User: The target is a winged helix-turn-helix transcriptional regulator from Ignavibacteria.

Target sequence: MMENIRFFKALCDPNRLRILKMLQTRVLCVCELTEALGLAASTVSNHCKVLKEAGFLIEKKDGKWVNYGLNPAPADERIPRFLNELDFWLADKGDSIKWQETACRVDRNVICCR

Starting minibinder: GEQEEADRRRIVDRAKEILDAPLSDEEFKRAFTELIKLAAEKGFAIMASLMVDMLPFTEEEKEELRRILERIKRERAARQ

Predicted structure:
Amino acid sequence: MMENIRFFKALCDPNRLRILKMLQTRVLCVCELTEALGLAASTVSNHCKVLKEAGFLIEKKDGKWVNYGLNPAPADERIPRFLNELDFWLADKGDSIKWQETACRVDRNVICCR
Amino acid sequence: GEQEEADRRRIVDRAKEILDAPLSDEEFKRAFTELIKLAAEKGFAIMASLMVDMLPFTEEEKEELRRILERIKRERAARQ
Repeated sequence: MMENIRFFKALCDPNRLRILKMLQTRVLCVCELTEALGLAASTVSNHCKVLKEAGFLIEKKDGKWVNYGLNPAPADERIPRFLNELDFWLADKGDSIKWQETACRVDRNVICCR
Repeated sequence: GEQEEADRRRIVDRAKEILDAPLSDEEFKRAFTELIKLAAEKGFAIMASLMVDMLPFTEEEKEELRRILERIKRERAARQ
């Protein structure tokens, strides 16, 4: 009962919705998500942990990078249903396109060379 | 268009208000029931159904809500 409420509450944070939208496009590391959102790295890491614990994300190591991607086989059938309707919950209709494009543009190799 | 987008924003904002408010379980279920009905009345039937499935309703409560949503869908179709 409480876990069902926490599941829905985890999805009403605008930055977590933006993370999900970007990860629908491709796998991203914390560095890329931090650049895209303009938040502190610790804040982004916590959002990813909340989403991972809810079953939305899997963590993958790629050398020195910690990457997040959408869970390809989530145990909770509500997850793919919510993701199919993700755009409904975004703040603005144009946000879907914005976050897709941002996910394509961010590049950890460029960001870390600054 | 603009009315549909305004209705979407209203539903999203209200959902956040309910989730953030210090409501009893009964108050929470009543508030979300009204929001689910509003979403269906505004034509967001898929989202209304999703909210029924995601929230902590009993199976009996879910069945009742699904019947209500089906009635709203039929009433909307008849208005066209």

Reply: All structures and binding effects here are model predictions, so experiments might show something different.

User: The first candidate changes the binder's methionine 47 to threonine. In helix 3, this methionine rests against the target's Glu85, Phe88 and Trp89. What happens?

Reply: The mutation is predicted to improve binding, and this becomes the working design. Thr47 still touches both aromatic rings and adds a hydrogen bond to Glu85. Its methyl and hydroxyl probably suit a spot that is partly greasy and partly polar.

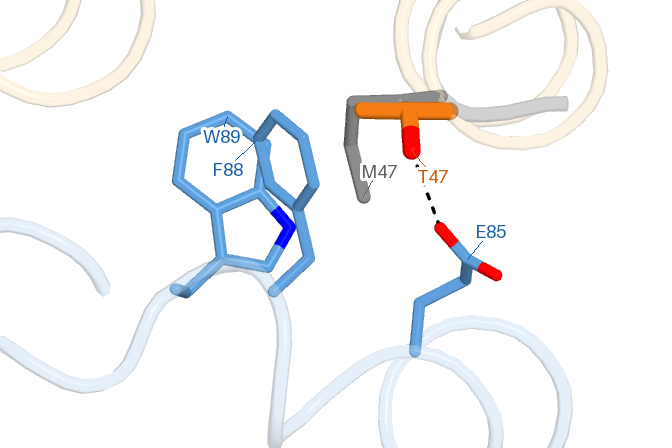
Methionine 47 to threonine beside Glu85, Phe88 and Trp89, with the old side chain gray, the new one orange and target residues blue. The close-ups each come from a single predicted structure, whose polar contacts are dashed; the text follows the consensus of the predictions, so the two can differ.

User: What about glutamate 5 to arginine, in helix 1? The glutamate only grazes the target's Lys93.

Reply: That is expected to reduce affinity, so Glu5 stays. Arg5 merely brushes the target's Ala91 and Asp92, while the binder's Arg8 loses its hydrogen bonds to the backbone of target residues Phe88, Leu90 and Ala91. A second positive charge nearby may displace Arg8.

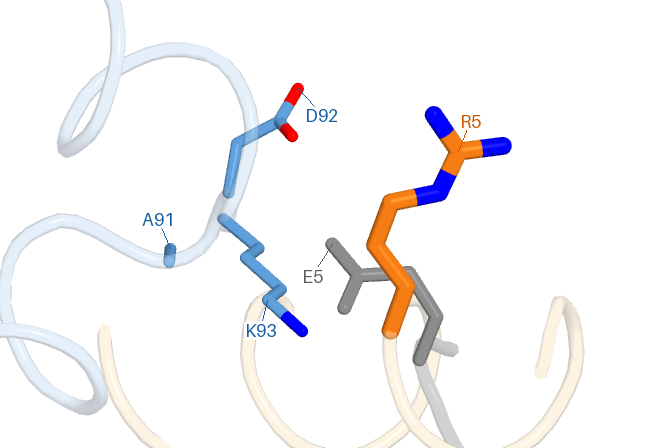
Glutamate 5 to arginine near the target's Ala91, Asp92 and Lys93.

User: Suppose we combine alanine 15 to glycine, phenylalanine 44 to lysine and proline 56 to leucine. These touch the target's Trp89, Phe88 and Phe8, respectively.

Reply: The predicted loss is large, with no reliable placement on the target. Glycine may loosen helix 1, lysine replaces a ring with a charge, and leucine frees a loop that proline stiffened. Any could be responsible, and none is kept.

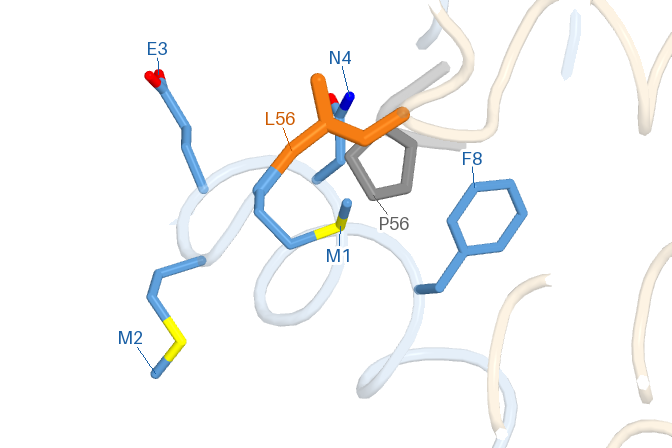
Proline 56 to leucine near the target's Met1, Met2, Glu3, Asn4 and Phe8.

User: And leucine 38 to serine? This helix 2 residue has no consistent target contact.

Reply: The score is essentially unchanged, and the working design stands. Ser38 also stays clear of the target, which probably explains the indifference.

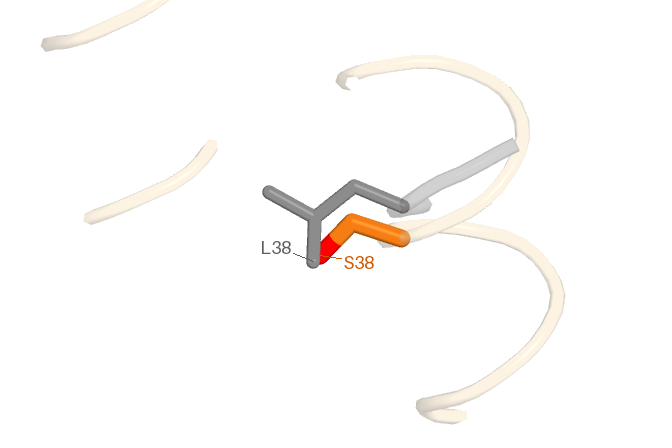
Leucine 38 to serine, with no target residue close enough to show.

User: How does leucine 50 to asparagine fare? In helix 3, the leucine lies against the target's Arg81, Phe82 and Glu85.

Reply: Predicted binding is about level, so Leu50 remains. Asn50 keeps only Arg81. The binder's Met54 loses a backbone hydrogen bond to Arg78 but reaches Arg81, and its Asp25 meets the target's Met1. These shifts may offset one another.

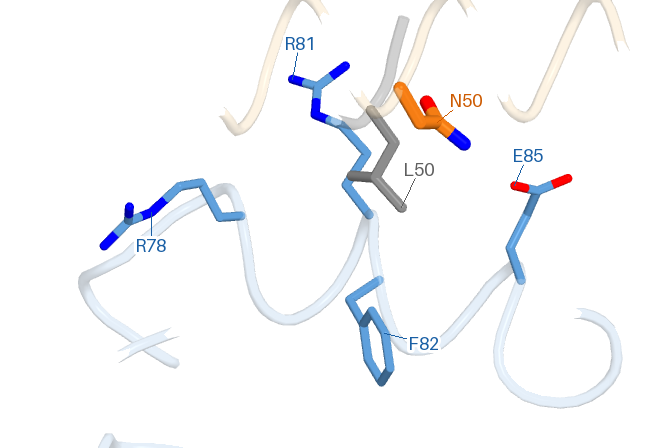
Leucine 50 to asparagine among the target's Arg78, Arg81, Phe82 and Glu85.

User: Consider alanine 15 to serine, proline 22 to glutamate and isoleucine 46 to glycine. Ala15 touches the target's Trp89, loop residue Pro22 has no lasting contact, and Ile46 meets Glu85.

Reply: Little change in affinity is expected, and the set is not adopted. Ser15 retains Trp89, Glu22 stays off the target, and Gly46 hardly reaches Glu85, while the binder's Pro56 picks up Met2. The Ile46 contact seems dispensable, at least in this combination.

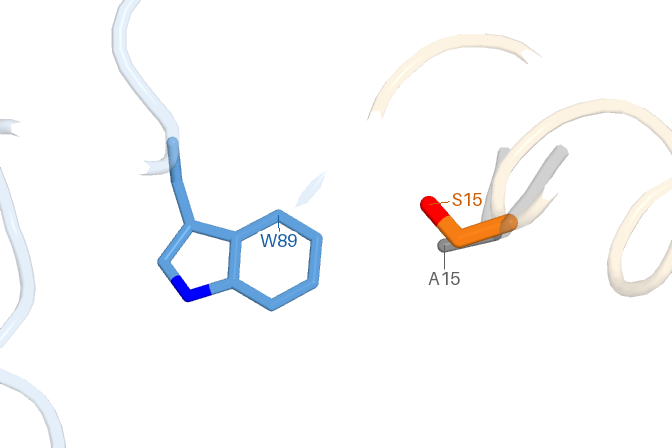
Alanine 15 to serine beside the target's Trp89.

User: Take isoleucine 46 to valine, aspartate 53 to glutamate and leucine 55 to arginine. Ile46 contacts the target's Glu85, Asp53 forms a salt bridge with Arg81 and a backbone hydrogen bond to Arg78, and Leu55 leans on Phe8.

Reply: This candidate is far inferior by the score and is dropped. It has no dependable bound arrangement. The first two mutations are conservative, so placing a charge against Phe8 is the likeliest cause, though it is not tested alone.

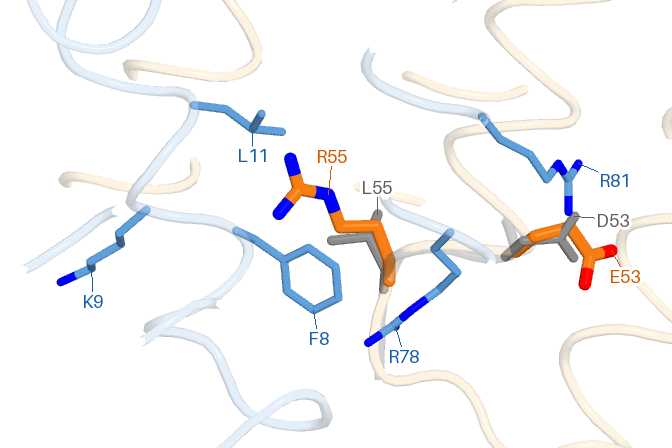
Leucine 55 to arginine and aspartate 53 to glutamate, overlaid on the working design's pose near the target's Phe8, Arg78 and Arg81.

User: What does threonine 47 to leucine do? The threonine hydrogen-bonds to the target's Glu85 and touches Phe88 and Trp89.

Reply: It is predicted to impair binding severely, leaving the docking uncertain, so Thr47 stays. Losing the hydroxyl cannot be the whole explanation, since methionine also lacks one. Leucine's forked end may fit poorly where flexible methionine and small threonine both find room.

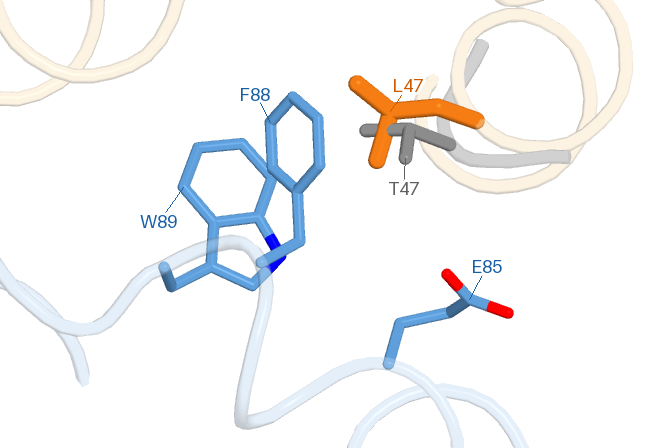
Threonine 47 to leucine beside the target's Glu85, Phe88 and Trp89.

User: How about arginine 8 to histidine? Arg8 lies on the target's Phe88 and hydrogen-bonds to the backbone of Phe88, Leu90 and Ala91.

Reply: Affinity is expected to fall sharply, and no convincing complex emerges. Arg8 is retained. Its long, positive side chain probably caps the backbone carbonyls where the target helix ends, a job for which histidine has too little reach.

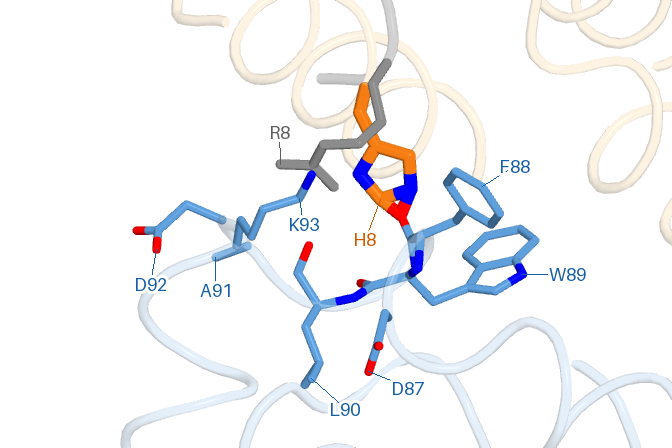
Arginine 8 to histidine beside the target's Asp87 through Lys93.

User: Another candidate joins alanine 15 to serine, leucine 19 to alanine and phenylalanine 28 to tryptophan. Ala15 touches the target's Trp89, Leu19 touches Phe8 and Cys12, and Phe28, in helix 2, touches Ile5.

Reply: Together they give a predicted gain, and all three enter the working design. Ser15 now meets Phe8, Ala19 keeps Phe8 but releases Cys12, and Trp28 stays on Ile5. The binder's Asp25 also reaches Met1. A smaller residue at 19 and a broader ring at 28 may seat this target helix better, but no single mutation can take the credit.

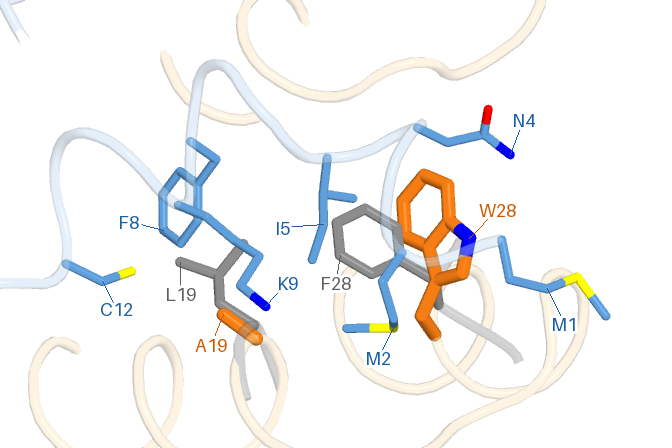
Leucine 19 to alanine and phenylalanine 28 to tryptophan near the target's Ile5, Phe8 and Cys12.

User: What of arginine 8 to threonine, serine 15 to leucine and aspartate 25 to leucine? Arg8 holds the target backbone around Phe88, Ser15 touches Phe8, and Asp25 touches Met1.

Reply: A steep loss is predicted, without a trustworthy binding mode, so the set is discarded. Threonine is probably too short to replace Arg8, and Leu15 may crowd a space that accommodates alanine or serine.

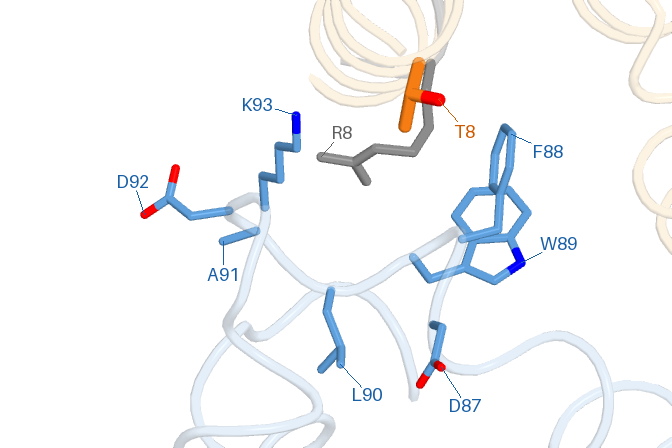
Arginine 8 to threonine, overlaid on the working design's pose beside the target's Asp87 through Lys93.

User: Now take arginine 8 to tyrosine, isoleucine 11 to phenylalanine and phenylalanine 44 to leucine. All three existing residues contact the target's Phe88.

Reply: By the score this is greatly inferior, and the working design holds. The binder's position becomes uncertain. Tyrosine cannot reproduce arginine's spread of hydrogen bonds, and the other mutations may distort the pocket around Phe88.

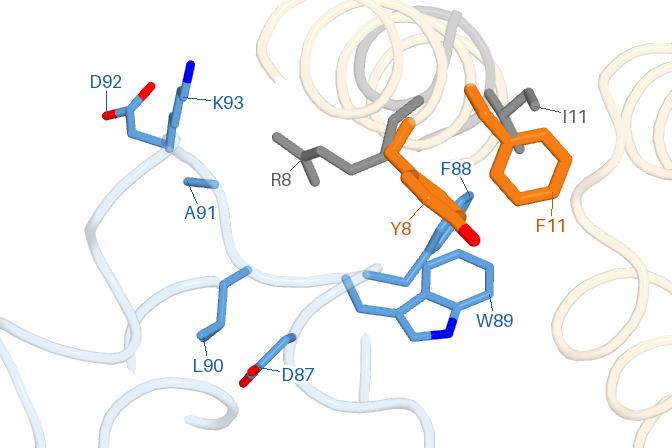
Arginine 8 to tyrosine and isoleucine 11 to phenylalanine, overlaid on the working design's pose near the target's Phe88 and Trp89.

User: And aspartate 25 to glutamate? This helix 2 aspartate touches the target's Met1.

Reply: The prediction is effectively a tie, so Asp25 stays. Glu25 keeps the charge but has no persistent target contact, suggesting that touching Met1 contributes little.

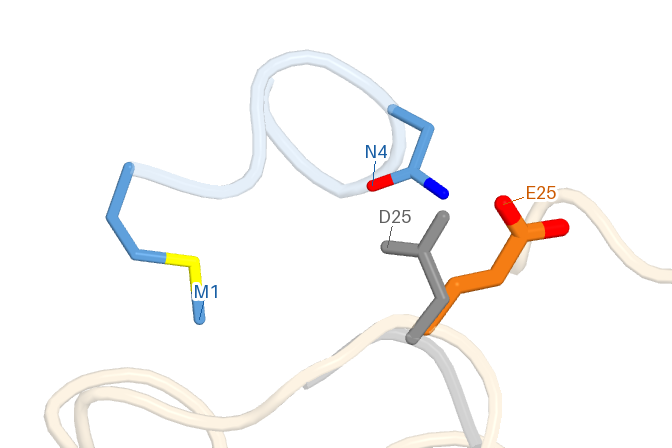
Aspartate 25 to glutamate near the target's Met1 and Asn4.

User: What follows from aspartate 25 to glutamine, tryptophan 28 to phenylalanine and leucine 55 to lysine? They currently touch the target's Met1, Ile5 and Phe8, respectively.

Reply: These are expected to reduce affinity greatly, with no credible docked structure, and are set aside. Phenylalanine at 28 worked in earlier designs and position 25 appears tolerant, so suspicion falls on the charged Lys55 beside Phe8.

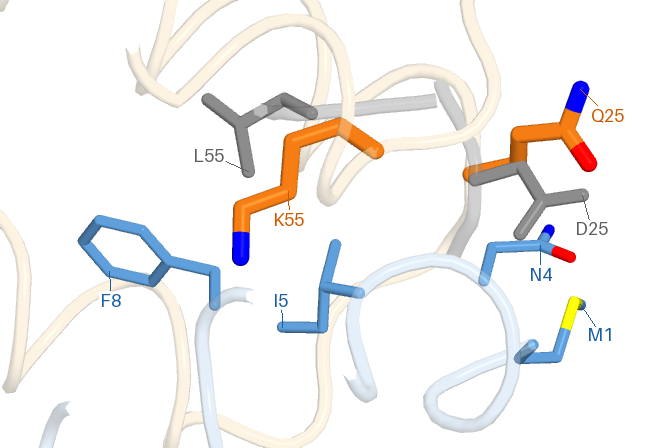
Leucine 55 to lysine and aspartate 25 to glutamine, overlaid on the working design's pose near the target's Met1, Asn4, Ile5 and Phe8.

User: Consider arginine 8 to glycine, arginine 9 to glutamate and aspartate 20 to alanine. Arg8 bonds to the target backbone around Phe88, Arg9 hydrogen-bonds to Ala91's backbone and forms a salt bridge with Asp92, and Asp20 has no regular contact.

Reply: Binding is predicted to suffer heavily, so none carries forward. Gly8 scarcely reaches Phe88, Glu9 only skims Lys93, and Ala20 remains off the target. The binder's Asp53 gains a backbone hydrogen bond to Arg78, which apparently cannot compensate for losing both arginines' interactions.

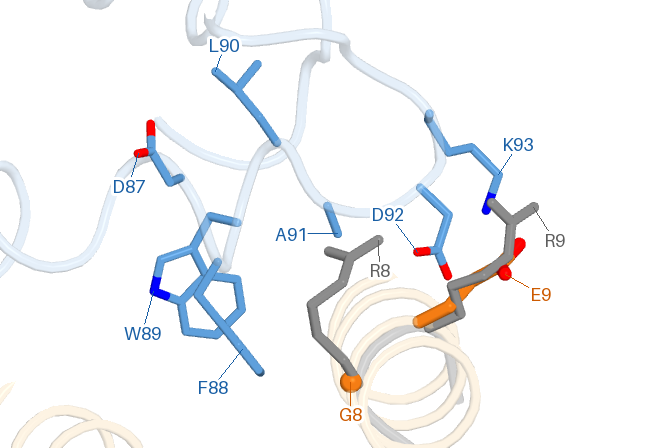
Arginine 8 to glycine and arginine 9 to glutamate beside the target's Asp87 through Lys93.

User: What about arginine 8 to threonine, isoleucine 11 to methionine and leucine 55 to histidine? Arg8 bonds to the target backbone and, like Ile11, touches Phe88, while Leu55 touches Phe8.

Reply: The result is a major predicted loss with no well-defined complex, and the working design is unchanged. Removing Arg8 may be enough to explain it, although a more polar residue beside Phe8 could contribute.

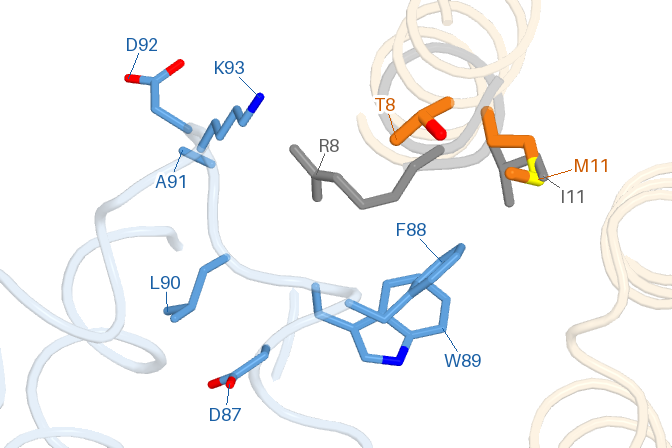
Arginine 8 to threonine and isoleucine 11 to methionine, overlaid on the working design's pose near the target's Phe88 and Trp89.

User: Which design comes out best overall?

Reply: The one combining methionine 47 to threonine, alanine 15 to serine, leucine 19 to alanine and phenylalanine 28 to tryptophan. It is far superior to the start by the score, and its interface is confidently predicted.

Final sequence: GEQEEADRRRIVDRSKEIADAPLSDEEWKRAFTELIKLAAEKGFAITASLMVDMLPFTEEEKEELRRILERIKRERAARQ

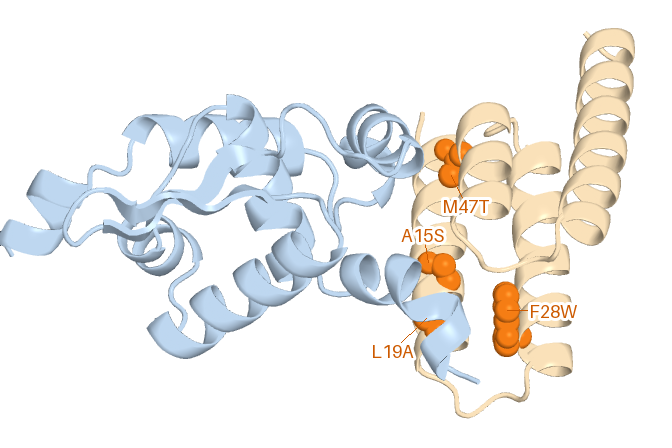
The whole final complex, with the target pale blue, the binder pale orange and side chains that differ from the start as orange spheres.

User: What does this target want from a binder?

Reply: The predictions favor hydrophobic cover for two aromatic patches, secured by polar contacts. The binder's Ile11, Val12, Phe44 and Met51 surround the target's Phe88 and Trp89, while its Phe32, Met54 and Leu55 cover Phe8.

Arg8 has the strongest support as an anchor, since every candidate replacing it shows a large predicted loss. Position 47 favors small, polar threonine, which bonds to the target's Glu85. The binder's Arg9 and Asp53 pair with Asp92 and Arg81, though neither is tested alone. Small residues at 15 and 19 with tryptophan at 28 are favored as a set, while positions 25, 38 and 50 tolerate some change.

The predictions argue against replacing Arg8, or placing arginine at 5 or leucine at 47. Less certainly, since the evidence comes from combined mutations, they discourage bulk at 15 and charged or polar side chains at 44 and 55.